A proline sits directly after the only cysteine of the target, a glutaredoxin family protein from Sulfobacillus thermosulfidooxidans, at one end of the site studied here. The binder was a nanobody, numbered sequentially along its chain. All structures and binding changes came from computer prediction, not from experiments.

Target sequence: MPSVDIYTHPGCPGGEAAEIFFKQRGIPYQIYNIADNIVAQQKMQQWGYKETPILVIGEQILRGFDPVALEEWWRHSTS

Starting nanobody: DVQLQESGGGLVQAGGSLRLSCAASGSISSLYLIGWWRQAPGKEREFVARIVRNGDKGLADSVKGRFTISIDSAENTLALQMNRLKPEDTAVYYCFAINRNDYWGQGTQVTVSS

Folding the sequences together gives this model.
Amino acid sequence: MPSVDIYTHPGCPGGEAAEIFFKQRGIPYQIYNIADNIVAQQKMQQWGYKETPILVIGEQILRGFDPVALEEWWRHSTS
Amino acid sequence: DVQLQESGGGLVQAGGSLRLSCAASGSISSLYLIGWWRQAPGKEREFVARIVRNGDKGLADSVKGRFTISIDSAENTLALQMNRLKPEDTAVYYCFAINRNDYWGQGTQVTVSS
Repeated sequence: MPSVDIYTHPGCPGGEAAEIFFKQRGIPYQIYNIADNIVAQQKMQQWGYKETPILVIGEQILRGFDPVALEEWWRHSTS
Repeated sequence: DVQLQESGGGLVQAGGSLRLSCAASGSISSLYLIGWWRQAPGKEREFVARIVRNGDKGLADSVKGRFTISIDSAENTLALQMNRLKPEDTAVYYCFAINRNDYWGQGTQVTVSS
């Protein structure tokens, strides 16, 4: 199973939506709060991304929350 | 394309109640998540309550037992019933929805006097 890392901040609605998506499907995930995690902030800066959430799924980086893209990924992962 | 319009904000004494409404221009059933976020002066916007497409509801710990969130499918509106209001609930309350895109309302002011 690929790792799932969610880069977000408190109050980010997209981050909340992403966490719910993975939690409801029993997919393990890790939250990285960029408001108080300098390493996470530096990673986002290195990637050139300024907006949350950023979803790192295995080697893929997805910008923002897109439930259609995530459903497609989940289907291929379980088939 | 979804447009969101909040209503029902106002001034209320501590211990009082308010009911916020959010009218959506598109079908709420097409959204992954719809809910309420609030922002007090000088603070970051924070989560209050939301409903996901499958009907699951979630509320912030600070409002559990006092606030109730619901959808009126016939009116295509989201509601937030706020009971036992406290001065710390004072904020601009925003309706928010997401699917592929993010949609924010303009916000409605709630002021709770002590």

That proline, P13, initially met the binder's W37, F96 and W104. The site continued along a helix bearing E16, A17, I20 and F21, and across to F65, D66, P67 and V68.

## Step 1: Y32 and R50

The binder received Y32->P in CDR1 and R50->L in CDR2. Y32 had lain against target A17, F21, F65 and P67 and hydrogen-bonded to the F21 backbone. R50 had touched I20 and formed a salt bridge with E16.

The binder bearing both substitutions was predicted to stick better, and became the best design so far. Its pose shifted, leaving P32 on P67 and L50 against E16, A17 and I20, while binder R100 lost its salt bridge to D66. Leucine may suit this largely nonpolar helix face, though neither substitution was tested alone.

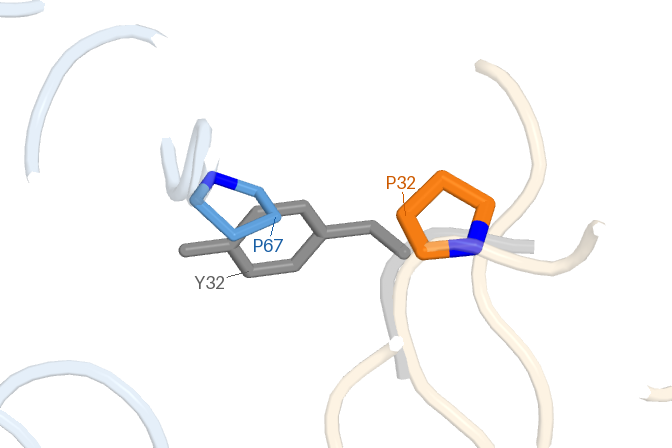
Y32->P near target P67, with the old binder overlaid on the new pose, the old side chain gray, the new one orange and target residues blue. The close-ups each come from a single predicted structure, whose polar contacts are dashed; the text follows the consensus of the predictions, so the two can differ.

## Step 2: D56

D56->K reversed a CDR2 charge. In the new pose, the aspartate had paired with target R25 while lying near the like-charged E71.

As I read the prediction, this was a large loss for binding. No reliable pose emerged, perhaps because lysine replaced attraction to R25 with repulsion.

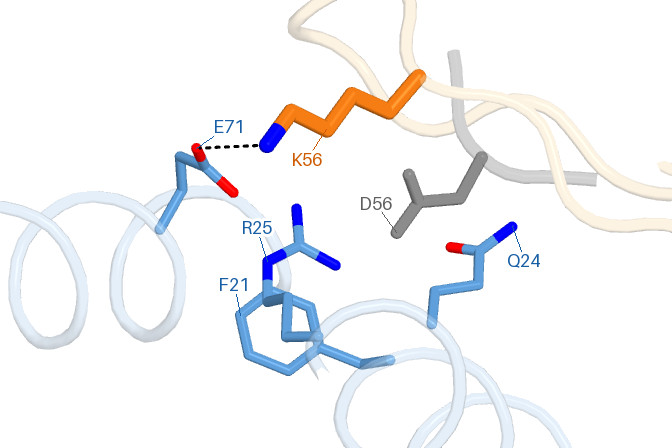
D56->K with target F21, Q24, R25 and E71.

## Step 3: D56

D56->E lengthened the binder's partner for target R25 by one carbon, keeping its charge.

The variant's modelled grip was looser than before. The salt bridge survived, as did the closeness to E71, but binder V52 came off P67. Apparently reach mattered as well as charge.

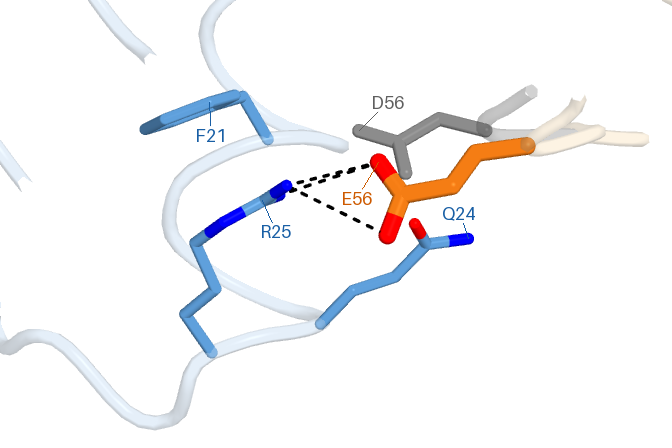
D56->E with target F21, Q24 and R25.

## Step 4: I98

I98->V shortened a CDR3 residue that had only grazed target G14.

The computed effect on binding was about neutral, and isoleucine stayed. Valine brushed P13, and binder L33 traded F65 for P13. A marginal contact seemed to have been exchanged for another.

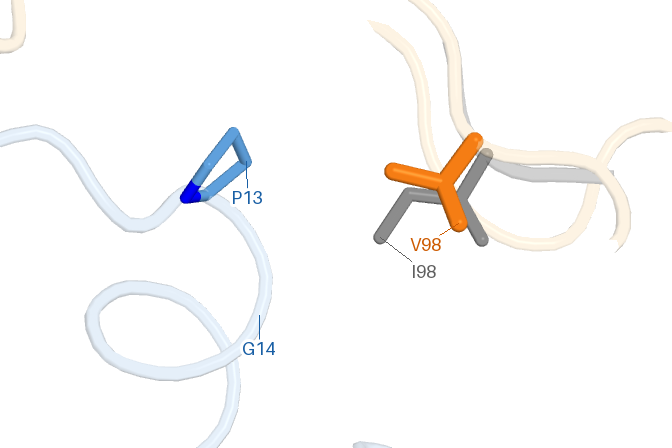
I98->V with target P13 and G14.

## Step 5: L50

L50->F put an aromatic ring where the binder's leucine had rested on target E16, A17 and I20.

Predicted affinity turned out lower, and the binder could not be placed with confidence. The rigid ring may have been too bulky against the helix.

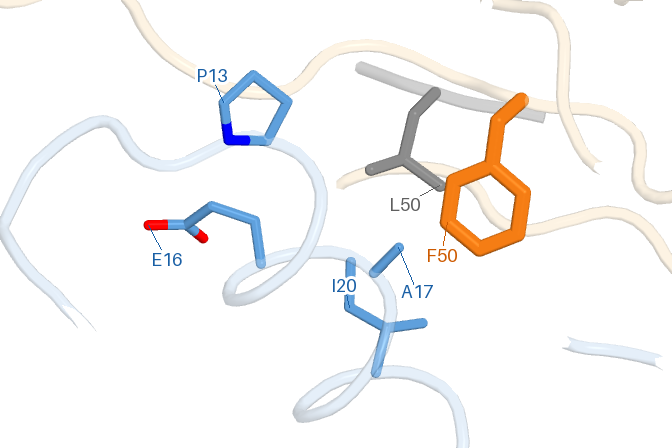
L50->F with target P13, E16, A17 and I20.

## Step 6: L33 and L50

L33->Y in CDR1 was combined with L50->F. L33 had touched target A17 and F65, beside the helix patch covered by L50.

This binder was expected to stick far worse than the best design so far, and its pose was uncertain. Since L50->F alone had cost less, tyrosine probably added to the crowding.

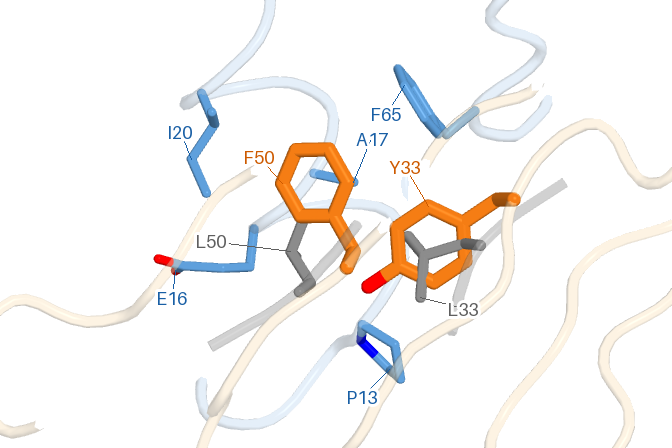
L33->Y and L50->F with target P13, E16, A17, I20 and F65.

## Step 7: F96

F96->P removed a CDR3 ring that had leaned on target P13.

To my eye, the prediction made this a non-event, and it was not kept. Proline made no consistent target contact, but binder L33 reached P13, possibly making up for the missing ring.

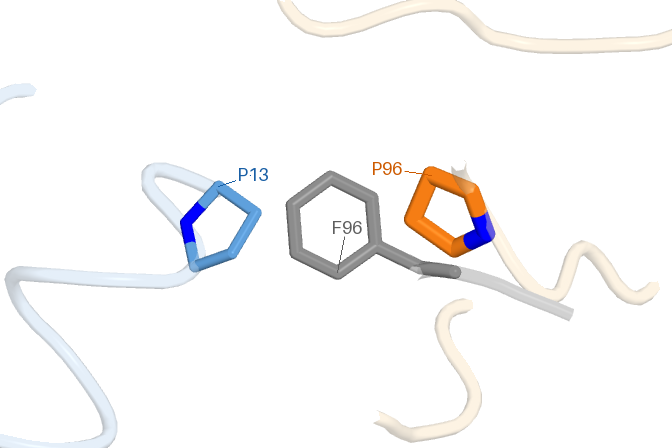
F96->P with target P13.

## Step 8: D56

D56->I replaced the carboxylate facing target R25 with a branched hydrocarbon.

The predicted grip was much looser, with no dependable pose. Removing the like charge near E71 apparently could not repay the loss of the salt bridge.

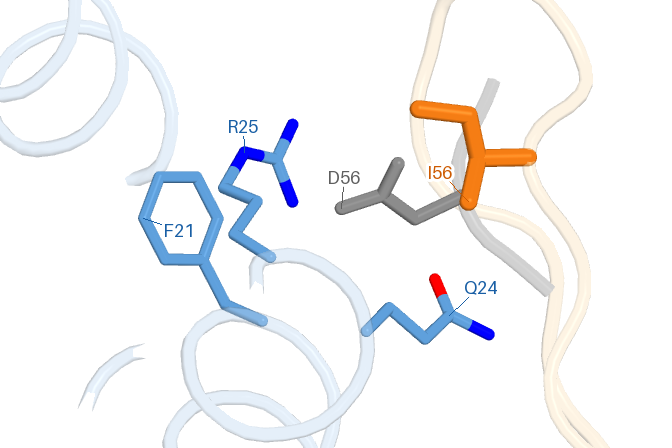
D56->I with target F21, Q24 and R25.

## Step 9: V52

V52->T swapped a methyl for a hydroxyl on a CDR2 residue that had contacted target F65 and P67.

The modelled effect on binding was favorable, making this the best design so far. Threonine kept F65 and let go of P67. With no new hydrogen bond to the target, the contacts did not explain the gain.

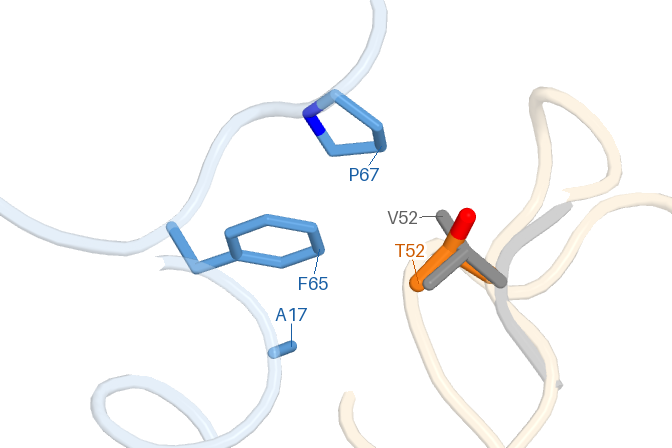
V52->T with target A17, F65 and P67.

## Step 10: L33 and G58

L33->M came with G58->I in CDR2. The leucine had lain against target A17 and F65, and the glycine had skimmed I20 and Q24.

Computed affinity turned out far lower, without a trustworthy pose. Isoleucine may have lacked room where glycine approached the helix, but methionine could also have been responsible.

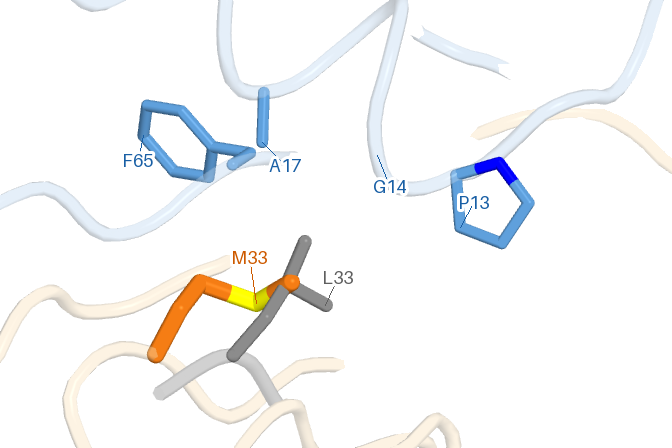
L33->M with target P13, G14, A17 and F65.

## Step 11: D56

D56->S put a small, neutral, polar residue in place of the binder's salt bridge to target R25.

The serine variant was predicted to stick far worse and found no convincing pose. A hydroxyl was apparently no substitute for a negative charge.

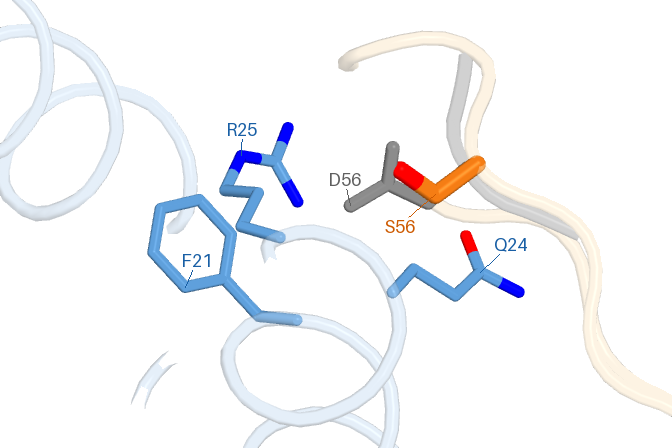
D56->S, overlaid on the earlier design's pose, with target F21, Q24 and R25.

## Step 12: N54 and G58

N54->L and G58->S both altered CDR2. N54 had touched target P67 and hydrogen-bonded to E71, while G58 had lightly met I20 and Q24.

I read the computed result as a heavy loss. L54 contacted P67 and E71 without the hydrogen bond, and S58 pressed on I20. Either an unpartnered E71 or crowding at the helix could account for it.

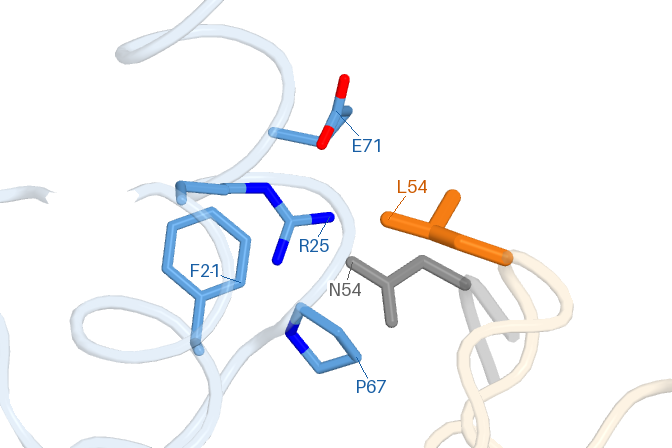
N54->L with target F21, R25, P67 and E71.

## Step 13: D56 and I98

D56->W accompanied I98->T. The aspartate had paired with target R25, and the isoleucine had made only glancing contact with G14.

The expected grip was far looser, and the pose was unresolved. Given the earlier variants at binder position 56, losing the acid was the likelier cause, though threonine's share was unknown.

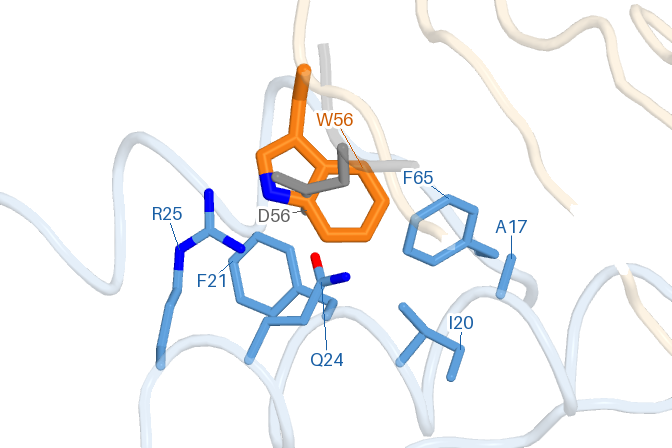
D56->W with target A17, I20, F21, Q24, R25 and F65.

## Step 14: L33 and D56

L33->I was paired with D56->S, altering the binder's contacts with target A17 and F65 and with R25, respectively.

The predicted effect was strongly detrimental, with no settled pose. D56->S alone had done similar damage, so this step said little about isoleucine.

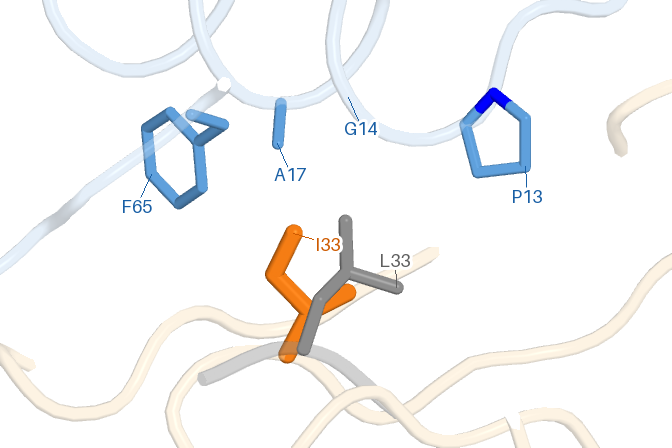
L33->I with target P13, G14, A17 and F65.

## Step 15: F96 and I98

F96->L and I98->L placed leucines in CDR3. F96 had rested on target P13, and I98 had hardly reached G14.

Modelled affinity turned out higher, and both were carried into the best design so far. L96 kept P13, L98 reached F65, and binder D102 also met P13. The pair may have fitted these nonpolar rings more closely, though their contributions could not be separated.

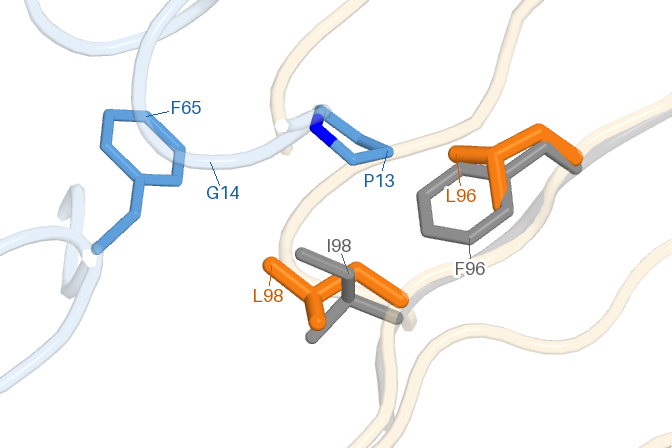
F96->L and I98->L with target P13, G14 and F65.

## Step 16: G58 and D102

G58->E was made with D102->Y in CDR3. The glycine had just brushed target I20 and Q24, and the aspartate had contacted P13.

This binder was computed to stick far worse. Y102 lay on P13 and G14 and hydrogen-bonded to the G14 backbone, while E58 met I20 and binder L50 lost E16. Every variant with a side chain at binder position 58 had fared badly, suggesting tight space, but each carried another substitution.

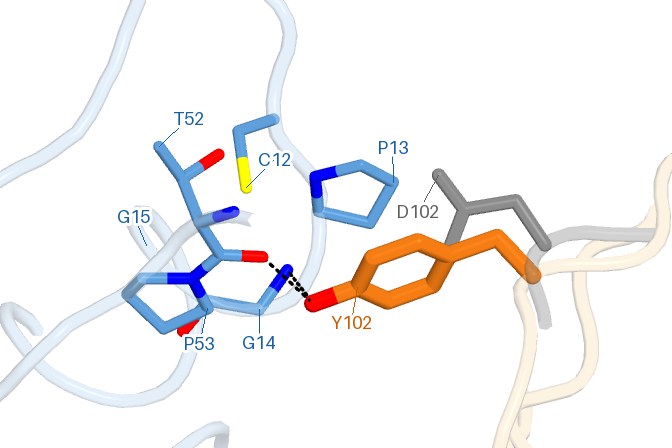
D102->Y with the target's C12, P13, G14, G15, T52 and P53.

## Step 17: P32 and R53

P32->Y restored the original CDR1 tyrosine, alongside R53->K in CDR2. The proline had sat on target P67, which the arginine had only grazed.

I took the prediction as a gain, and this became the best design so far. Y32 now spanned F65, D66 and P67, K53 lay along P67 and V68, and binder W37 regained a hydrogen bond to the G11 backbone. Broader coverage of this patch may have outweighed lost contacts, including L98 with F65 and L33 with A17. The tyrosine's return also cautioned against crediting proline for step 1.

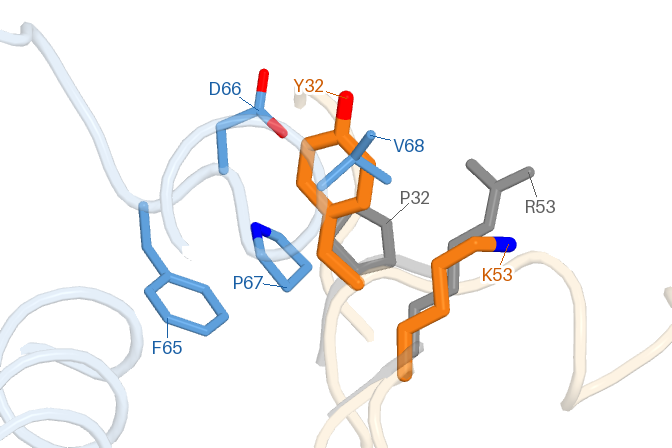
P32->Y and R53->K with target F65, D66, P67 and V68.

## Step 18: L50 and K53

L50->W and K53->L changed CDR2 where it had covered target E16, A17 and I20, and P67 and V68, respectively.

The modelled grip was much looser. The pose shifted, W50 retained only I20, and L53 had no stable contact, while binder L33 and T52 left F65. Tryptophan may have pried the surfaces apart, consistent with L50->F, although losing the lysine could also have mattered.

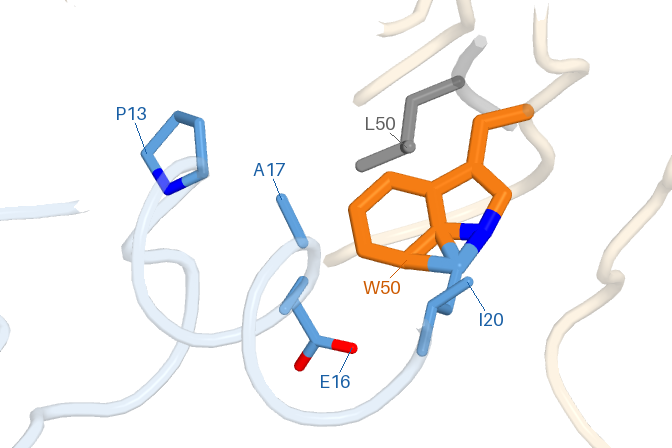
L50->W with target P13, E16, A17 and I20.

## Step 19: K53 and L96

K53->H was joined by L96->R. The lysine had stretched over target P67 and V68, and the leucine had touched P13.

The computed effect on binding was severely detrimental. H53 reached only P67. R96 touched P13 and hydrogen-bonded to the G11 backbone, but binder W104 lost P13 and Y32 lost D66. A charge in this nonpolar cluster, the shorter histidine, or both may have been costly.

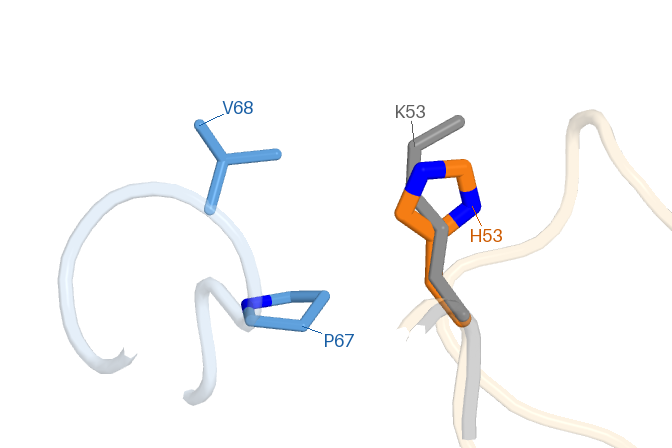
K53->H with target P67 and V68.

## What this target wants

The best design overall came from step 17. It differed from the start by R50->L, V52->T, R53->K, F96->L and I98->L, and was predicted to bind far better, with a confidently modelled interface.

Final nanobody: DVQLQESGGGLVQAGGSLRLSCAASGSISSLYLIGWWRQAPGKEREFVALITKNGDKGLADSVKGRFTISIDSAENTLALQMNRLKPEDTAVYYCLALNRNDYWGQGTQVTVSS

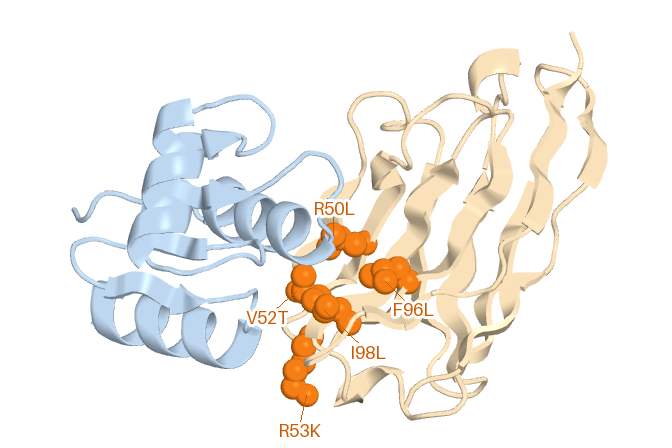
The whole final complex, with the target pale blue, the binder pale orange and side chains that differ from the start as orange spheres.

The predictions most clearly favored aspartate at binder position 56, opposite target R25. Glutamate did worse, and neutral or positive replacements did far worse. Nearby, the favored design kept N54 hydrogen-bonded to target E71.

On the nonpolar surfaces, the predictions favored leucine at binder position 50 against target E16, A17 and I20, with L33 and a small threonine at 52 against F65. Binder Y32 and the long K53 together covered the target from F65 to V68. Target P13 was met by binder W37, W104 and L96, although position 96 had tolerated proline and the leucines at 96 and 98 helped only as a tested pair.

The predictions argued against giving up D56 or placing an aromatic ring at binder position 50. Less certainly, because the substitutions came in pairs, they discouraged tyrosine at 33, any side chain at 58, leucine at 54 and arginine at 96.